The starting design is a 90-residue minibinder that sits along a strand of its target, a secreted protein from Streptomyces.

Target sequence: MNNKLKSSFAASVMTLGLLGATATDAQAAAKIKEMRIGGGCYAEVQISNDNTAGRIRASFAAWCKRGSSLSITPSLAMWRDGRQLFLKAPFGAETIDYNHAISWREFKANKRGKQCYQAFFMVFIHGPGDYVTKSMKTSCINV

Starting design: MLELEINVFLNGEEVVKGVKYVIPTKPLKTLEDYEIITVKFKVKDKDGNEYTAIVDILVYLDKNGERQYAMFIFIEGNVDYELEVILKPL

Structure prediction before any mutation:
Amino acid sequence: MNNKLKSSFAASVMTLGLLGATATDAQAAAKIKEMRIGGGCYAEVQISNDNTAGRIRASFAAWCKRGSSLSITPSLAMWRDGRQLFLKAPFGAETIDYNHAISWREFKANKRGKQCYQAFFMVFIHGPGDYVTKSMKTSCINV
Amino acid sequence: MLELEINVFLNGEEVVKGVKYVIPTKPLKTLEDYEIITVKFKVKDKDGNEYTAIVDILVYLDKNGERQYAMFIFIEGNVDYELEVILKPL
């Protein structure tokens, strides 16, 4: 159930992540992190559980404010108790701008017992000159 | 030999300020050849917290036979963070 997501679904994912982080005692567990990835462009990474399906979800979104663009190659990973479960680059090099946001999500079955799950986002930023990589990792959800 | 200048920012703070490394490399002969070089940095933020950052540098040839670099970067342990690494071949 891996989806390539364009701008409208990315907005939905970001909204759900914010609500899950701030407002609802019905949210079993979710952690998010957001960073500026260059100019007026941003990325968000989220780790969450899907209790009804017994799955852990990792997801990212990347977008730009009006008037900004950036060429990137994004990657998403999930970690469980300090071990990487996967590292995926679902896109090649993408130019994102106000009208072209990208997002992705991956799932893994929740292991029996209580585990620390984290999402990790890494981006290669394409441009002349130096080689630049930015990454972020969420706090644990313990499920 | 590969001479690199590496800058690292942890949570927006520069924790490695243009440190130079000289790394032995092997000749790359074909597009299938590559080398992975791991550099570990022990860094301290302004609050005195210590971290180990790991930078895996993939060195390979592009379609034109020119040497290129890709980096995979992370901090050891169950900490959350933002990390930026800038690599400048010298």

The binder's sixth strand pairs backbone to backbone with the target from Tyr131 to Lys137. Its fifth strand lays side chains over the same stretch and reaches the target's Leu87 and Met122. All structures and binding outcomes here come from computation, and none has been measured. Each variant makes its substitutions in the parent sequence, the best binder up to that point.

What happens on changing methionine 71 to glutamate and valine 79 to glutamine? Predicted binding is much weaker, with no reliable placement on the target. Val79 only grazes the target, but Met71 covers its Tyr131, Val132 and Thr133, where a charge may be costly to bury.

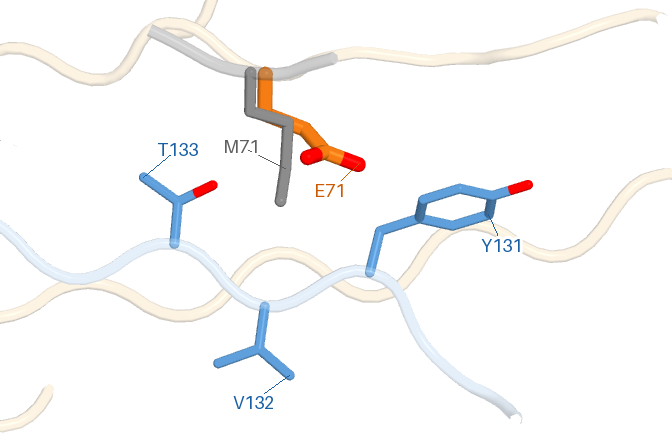
Methionine 71 to glutamate, overlaid on the parent's pose, with the old side chain gray, the new one orange and the target's Tyr131, Val132 and Thr133 blue. Only one of the repeated predictions is pictured each time, with dashes for its possible hydrogen bonds; only those that persist from model to model count as bonds in the text.

How about isoleucine 75 to valine with leucine 87 to lysine? The predicted effect is strongly negative, and the pose becomes uncertain. Ile75 merely brushes the target's Lys137, while the binder's Leu87 pairs with and rests against target Tyr131. Lysine may suit that aromatic neighbor poorly.

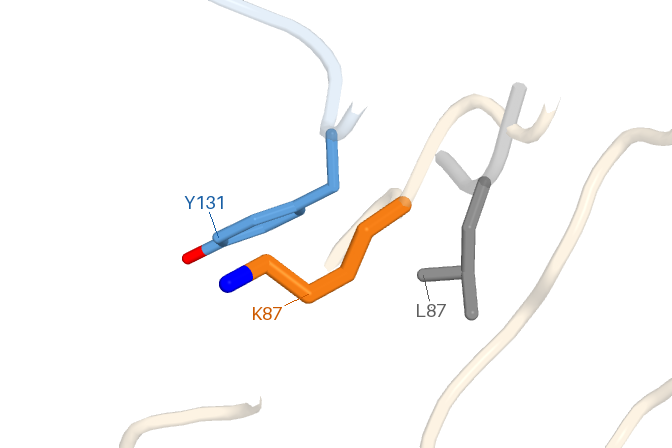
Leucine 87 to lysine, overlaid on the parent's pose beside target Tyr131.

What follows from threonine 30 to serine and phenylalanine 74 to asparagine? Predicted binding is much stronger, and this variant becomes the parent sequence. Position 30, in a loop, makes no lasting target contact either way. Phe74 hardly reaches the target's Phe120, whereas Asn74 packs against it and hydrogen-bonds to target Lys137. The small amide probably fits better, though it is not tested alone.

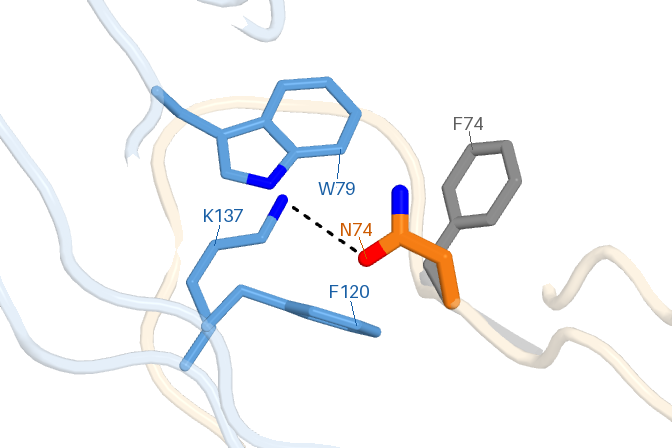
Phenylalanine 74 to asparagine, with target Trp79, Phe120 and Lys137.

Where do phenylalanine 72 to asparagine and asparagine 78 to aspartate lead? The variant is superior by the score, and both substitutions carry forward. Of the target's Leu87, Phe120 and Met122, which Phe72 touches, Asn72 keeps only Met122. In the loop, position 78 trades a hydrogen bond to target Gly82's backbone for one to Cys140's, and also packs against Cys140. That new anchor may outweigh the lost packing.

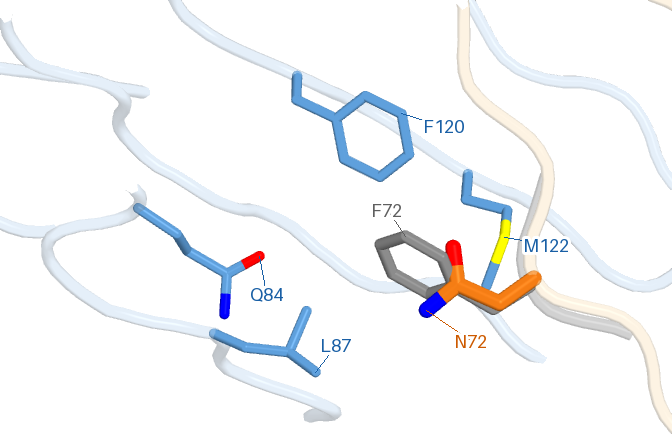
Phenylalanine 72 to asparagine, with target Leu87, Phe120 and Met122.

What of glutamine 68 to isoleucine and valine 85 to leucine? Predicted binding is far weaker. Isoleucine cannot make Gln68's hydrogen bond to target Tyr131. Leu85 keeps the backbone pairing with target Thr133, but the binder's Ile73 loses contacts along Thr133 to Ser135, suggesting that the fifth strand shifts.

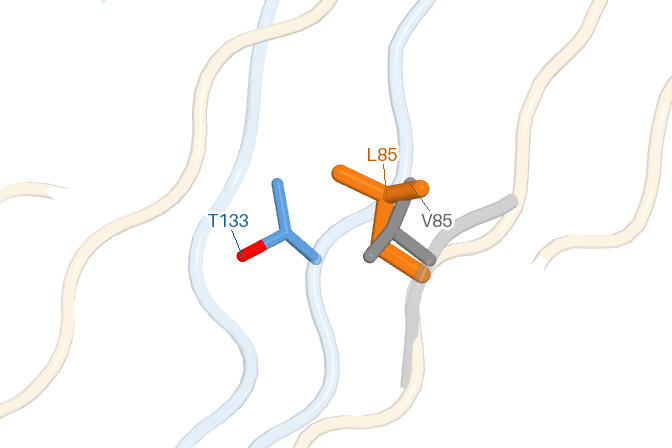
Valine 85 to leucine near target Thr133, with the parent overlaid on the new pose.

How does tyrosine 69 to valine fare alongside asparagine 74 to methionine? The predicted effect is negative by a wide margin. Val69 still touches target Tyr131, but the binder's Gln68 loses its hydrogen bond there. Met74 meets target Trp79 instead of Phe120, and the binder's Ile75 loses its backbone bond to Lys137. Either substitution could be responsible.

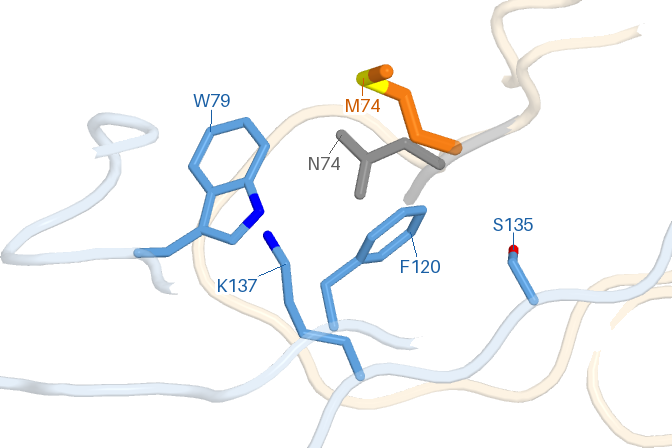
Asparagine 74 to methionine, with target Trp79, Phe120 and Lys137.

What comes of isoleucine 57 to valine and aspartate 80 to glutamate? Predicted binding is stronger, making this the parent sequence. Position 57, in the fourth strand, has no stable target contact before or after. Glu80 still lies against the target's Lys33 but lacks Asp80's salt bridge, so the contacts do not explain the gain.

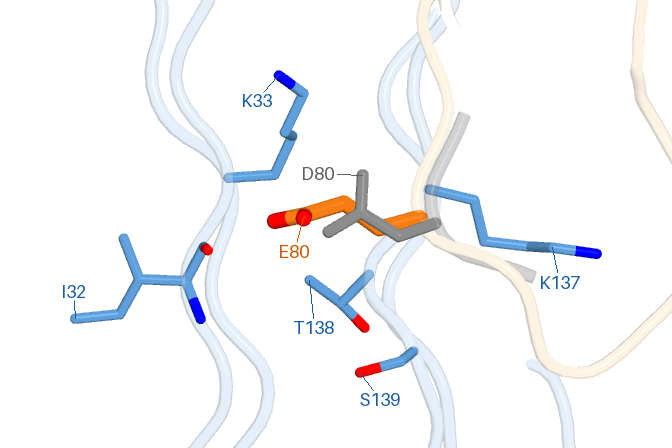
Aspartate 80 to glutamate, with target Lys33, Thr138 and Ser139.

Suppose we change glutamine 68 to proline and isoleucine 73 to lysine? The variant is far inferior by the score. Pro68 touches target Tyr131 without the hydrogen bond, and Lys73 gives up Ile73's hold on the target from Thr133 to Ser135. Proline fits strands poorly and lysine replaces nonpolar packing with charge, so both may contribute.

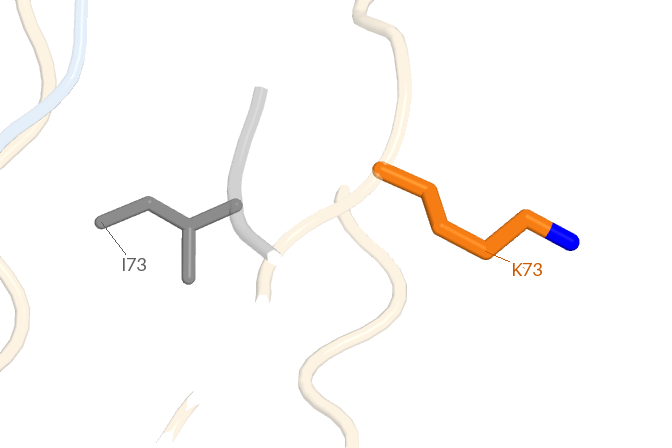
Isoleucine 73 to lysine, with the parent overlaid on the new pose and no target residue near enough to draw.

What does tyrosine 69 to methionine do together with leucine 87 to phenylalanine? Predicted binding is much weaker, and no dependable pose emerges. Both original side chains rest on target Tyr131, so shape may matter there beyond simple hydrophobicity.

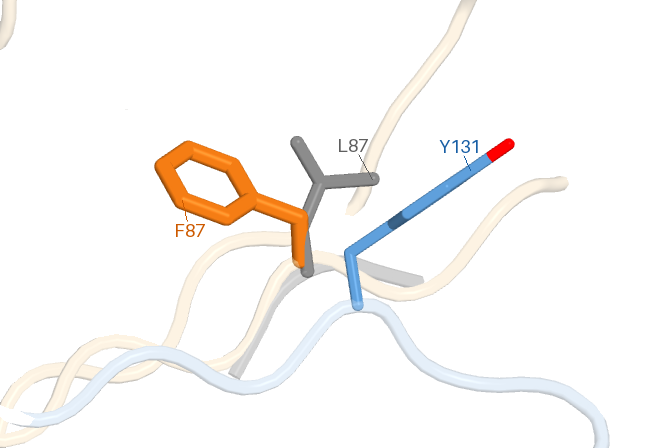
Leucine 87 to phenylalanine, beside target Tyr131.

And glutamate 80 to tyrosine with lysine 88 to valine? The predicted effect is sharply negative, again without a trustworthy pose. Glu80 lies against the target's Lys33, and Lys88 against its Asp130. Removing the complementary charge at both ends of the paired strand may be the cause.

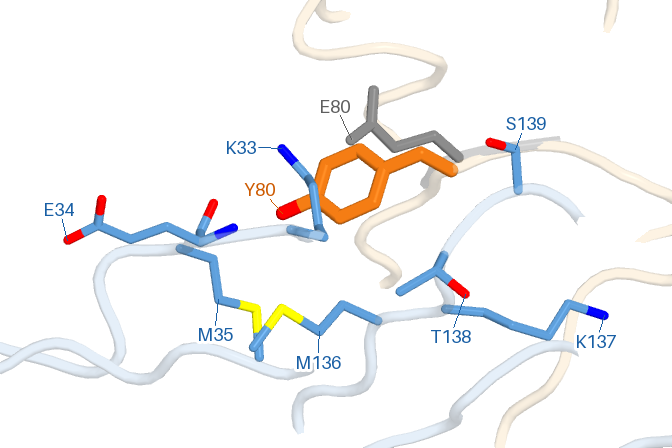
Glutamate 80 to tyrosine, overlaid on the parent's pose near target Lys33, Lys137 and Thr138.

What results from glycine 77 to threonine and leucine 87 to tyrosine? By the score, this variant is greatly inferior. Thr77 retains the backbone bond to target Gln118, and Tyr87 retains the pairing and packing with Tyr131. However, the binder's Met71 leaves target Tyr131 and Thr133, and its Ile73 leaves Thr133, perhaps because the larger ring displaces the neighboring strand.

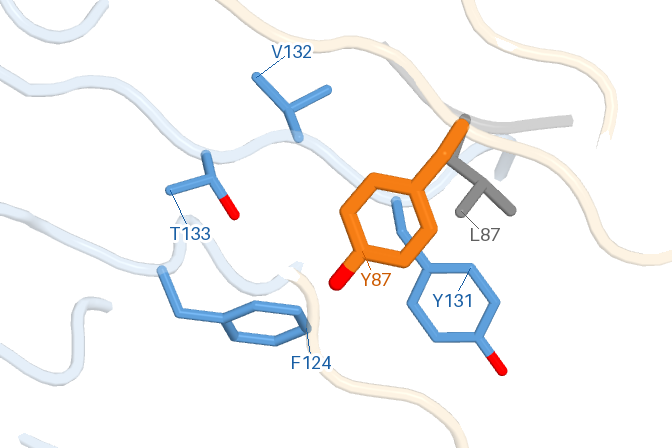
Leucine 87 to tyrosine, with target Phe124, Tyr131 and Thr133.

How do asparagine 74 to tyrosine and leucine 87 to methionine compare with the parent sequence? Predicted binding is weaker. Met87 preserves the contacts with target Tyr131, and Tyr74 touches Trp79 as well as Phe120. Yet the binder's loop contacts rearrange, and Asp78 loses its hydrogen bond to target Cys140, which may offset the added packing.

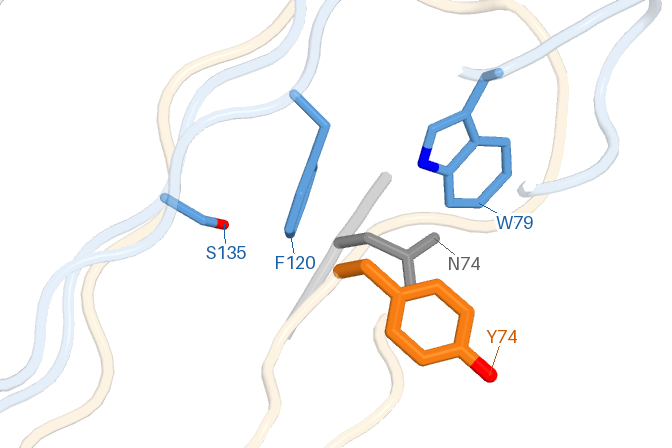
Asparagine 74 to tyrosine, with target Trp79 and Phe120.

What if we change tyrosine 69 to alanine and asparagine 74 to serine? A large negative effect is predicted. Ala69 scarcely reaches target Tyr131, Ser74 loses Phe120, and the binder's Ile73 lets go of Lys134 and Ser135. Both replacements may be too short to support the fifth strand.

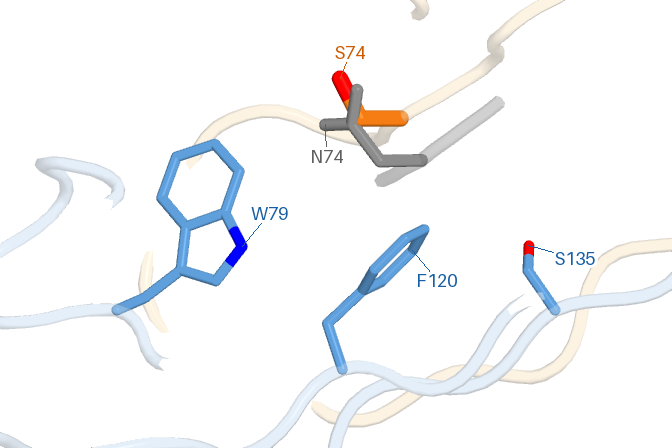
Asparagine 74 to serine, with target Trp79, Phe120 and Ser135.

What is the effect of methionine 71 to glutamine with asparagine 74 to glutamate? Predicted binding is far weaker. Gln71 gains a hydrogen bond to target Thr133 but no longer covers Tyr131. Glu74 stays on target Phe120, while the binder's Gly77 loses its bond to Gln118. Like the earlier glutamate, this hints that position 71 prefers a nonpolar side chain.

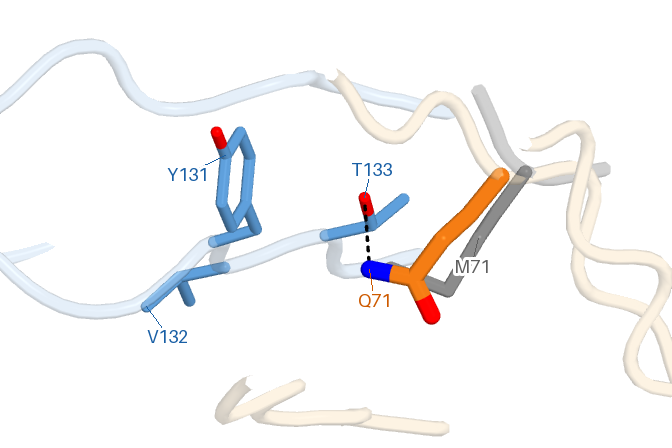
Methionine 71 to glutamine, with target Tyr131, Val132 and Thr133.

How about asparagine 74 to aspartate and glutamate 84 to aspartate? Predicted binding is essentially unchanged, and the parent sequence stays. Asp74, similar in shape to asparagine, keeps target Phe120 and adds a salt bridge to Lys137. Asp84 still meets target Lys134. The binder's Met71 slips off Tyr131, possibly canceling any benefit.

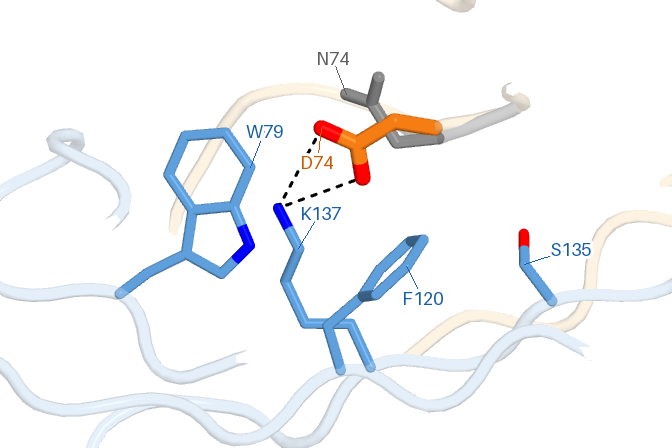
Asparagine 74 to aspartate, with target Phe120 and Lys137.

What happens with glutamate 80 to lysine and tyrosine 81 to tryptophan? The predicted effect is heavily negative, leaving the pose unresolved. Lys80 would bring positive charge toward the target's Lys33, and tryptophan may be too bulky where Tyr81 lies along target Ser135, Met136 and Lys137.

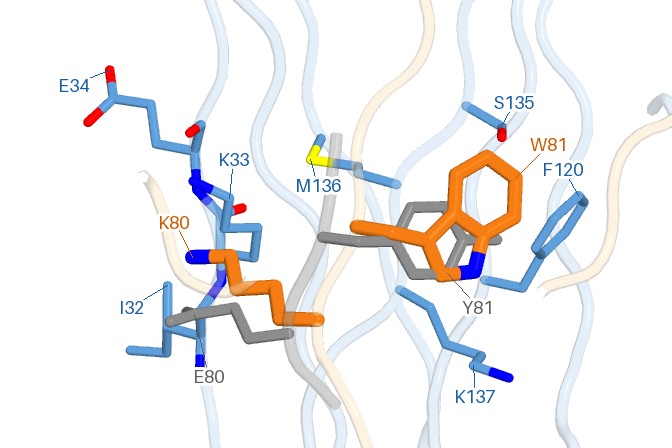
Glutamate 80 to lysine and tyrosine 81 to tryptophan, overlaid on the parent's pose near target Lys33, Met136 and Lys137.

Where do arginine 67 to leucine and tyrosine 81 to arginine take the design? It is far inferior by the score. Position 67 only skims target Tyr131 either way. Arg81 loses most of Tyr81's packing and its backbone pairing with target Lys137, suggesting that the flat ring helps seat this end of the strand.

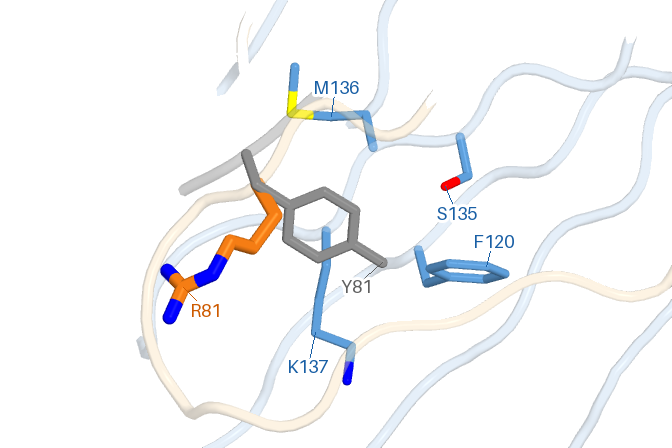
Tyrosine 81 to arginine, with target Ser135, Met136 and Lys137.

What about isoleucine 73 to phenylalanine with tyrosine 81 to glutamate? Predicted binding is much weaker, with no credible pose. Ile73 and Tyr81 together cover the target from Thr133 to Lys137. A bulkier residue at one and a charged residue at the other could each disturb that fit.

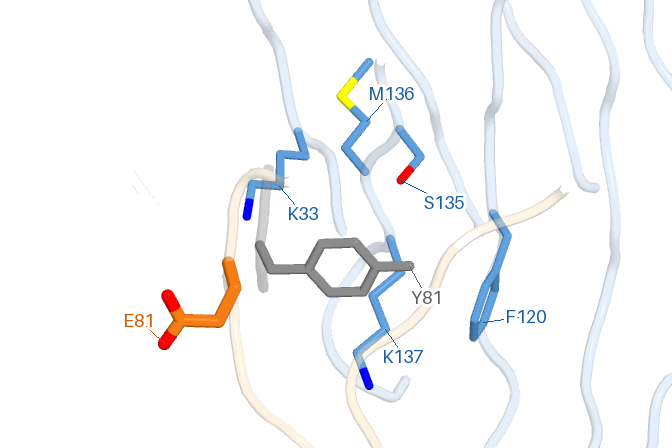
Tyrosine 81 to glutamate, with target Phe120, Met136 and Lys137.

How do tyrosine 69 to leucine and glutamate 80 to methionine fare? The predicted effect is negative. Leu69 still touches target Tyr131 and Met80 still touches Lys33, but the binder's Met71 loses Tyr131. Thinner coverage of that ring, or the missing charge near Lys33, may account for it.

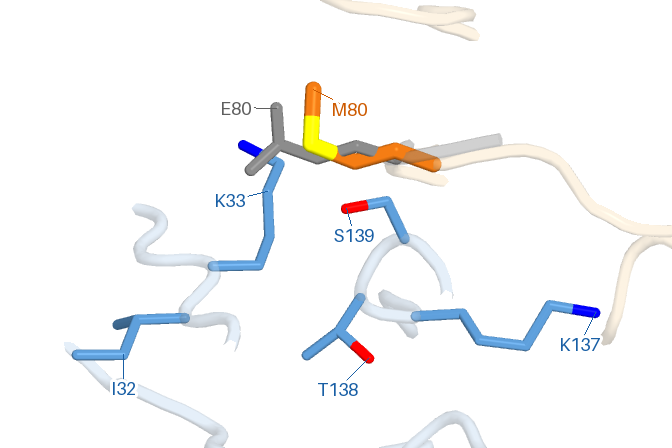
Tyrosine 69 to leucine's companion substitution, glutamate 80 to methionine, with target Lys33, Thr138 and Ser139.

The best design carries threonine 30 to serine, isoleucine 57 to valine, phenylalanine 72 to asparagine, phenylalanine 74 to asparagine, asparagine 78 to aspartate and aspartate 80 to glutamate. Its predicted binding is much stronger than the starting design's, and its interface is modelled with confidence.

Final design: MLELEINVFLNGEEVVKGVKYVIPTKPLKSLEDYEIITVKFKVKDKDGNEYTAIVDVLVYLDKNGERQYAMNINIEGDVEYELEVILKPL

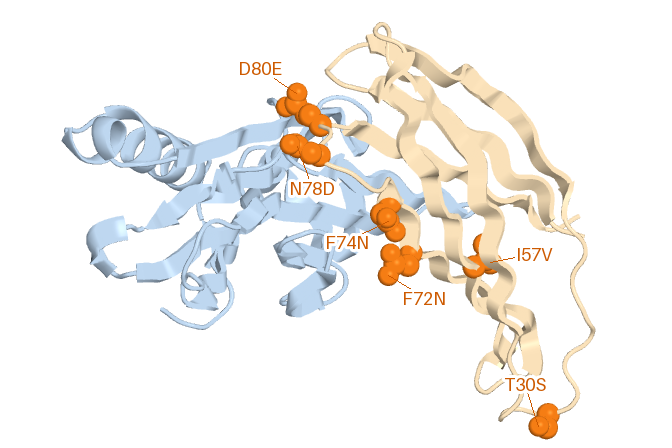
The final complex, with the target pale blue, the binder pale orange and side chains that differ from the start as orange spheres.

Because substitutions come in pairs, preferences at single positions remain inferences. The predictions favor a strand that pairs through binder residues 81, 83, 85 and 87 with the target's Lys137, Ser135, Thr133 and Tyr131. Around target Tyr131, they favor the binder's Gln68 for hydrogen bonding, aromatic Tyr69, and nonpolar Met71 and Leu87. Further along, binder Ile73 and Tyr81 supply close packing.

Near the target's Phe120 and Lys137, the predictions favor a compact asparagine or aspartate at binder position 74, with asparagine accepted at 72. They also favor the binder's Asp78 by target Cys140, an acidic residue at 80 by Lys33, and Lys88 by Asp130. The changes they suggest avoiding are charges at binder positions 71, 73, 81 and 87, aromatic rings at 87, loss of the ring at 69, and loss of the acid at 80.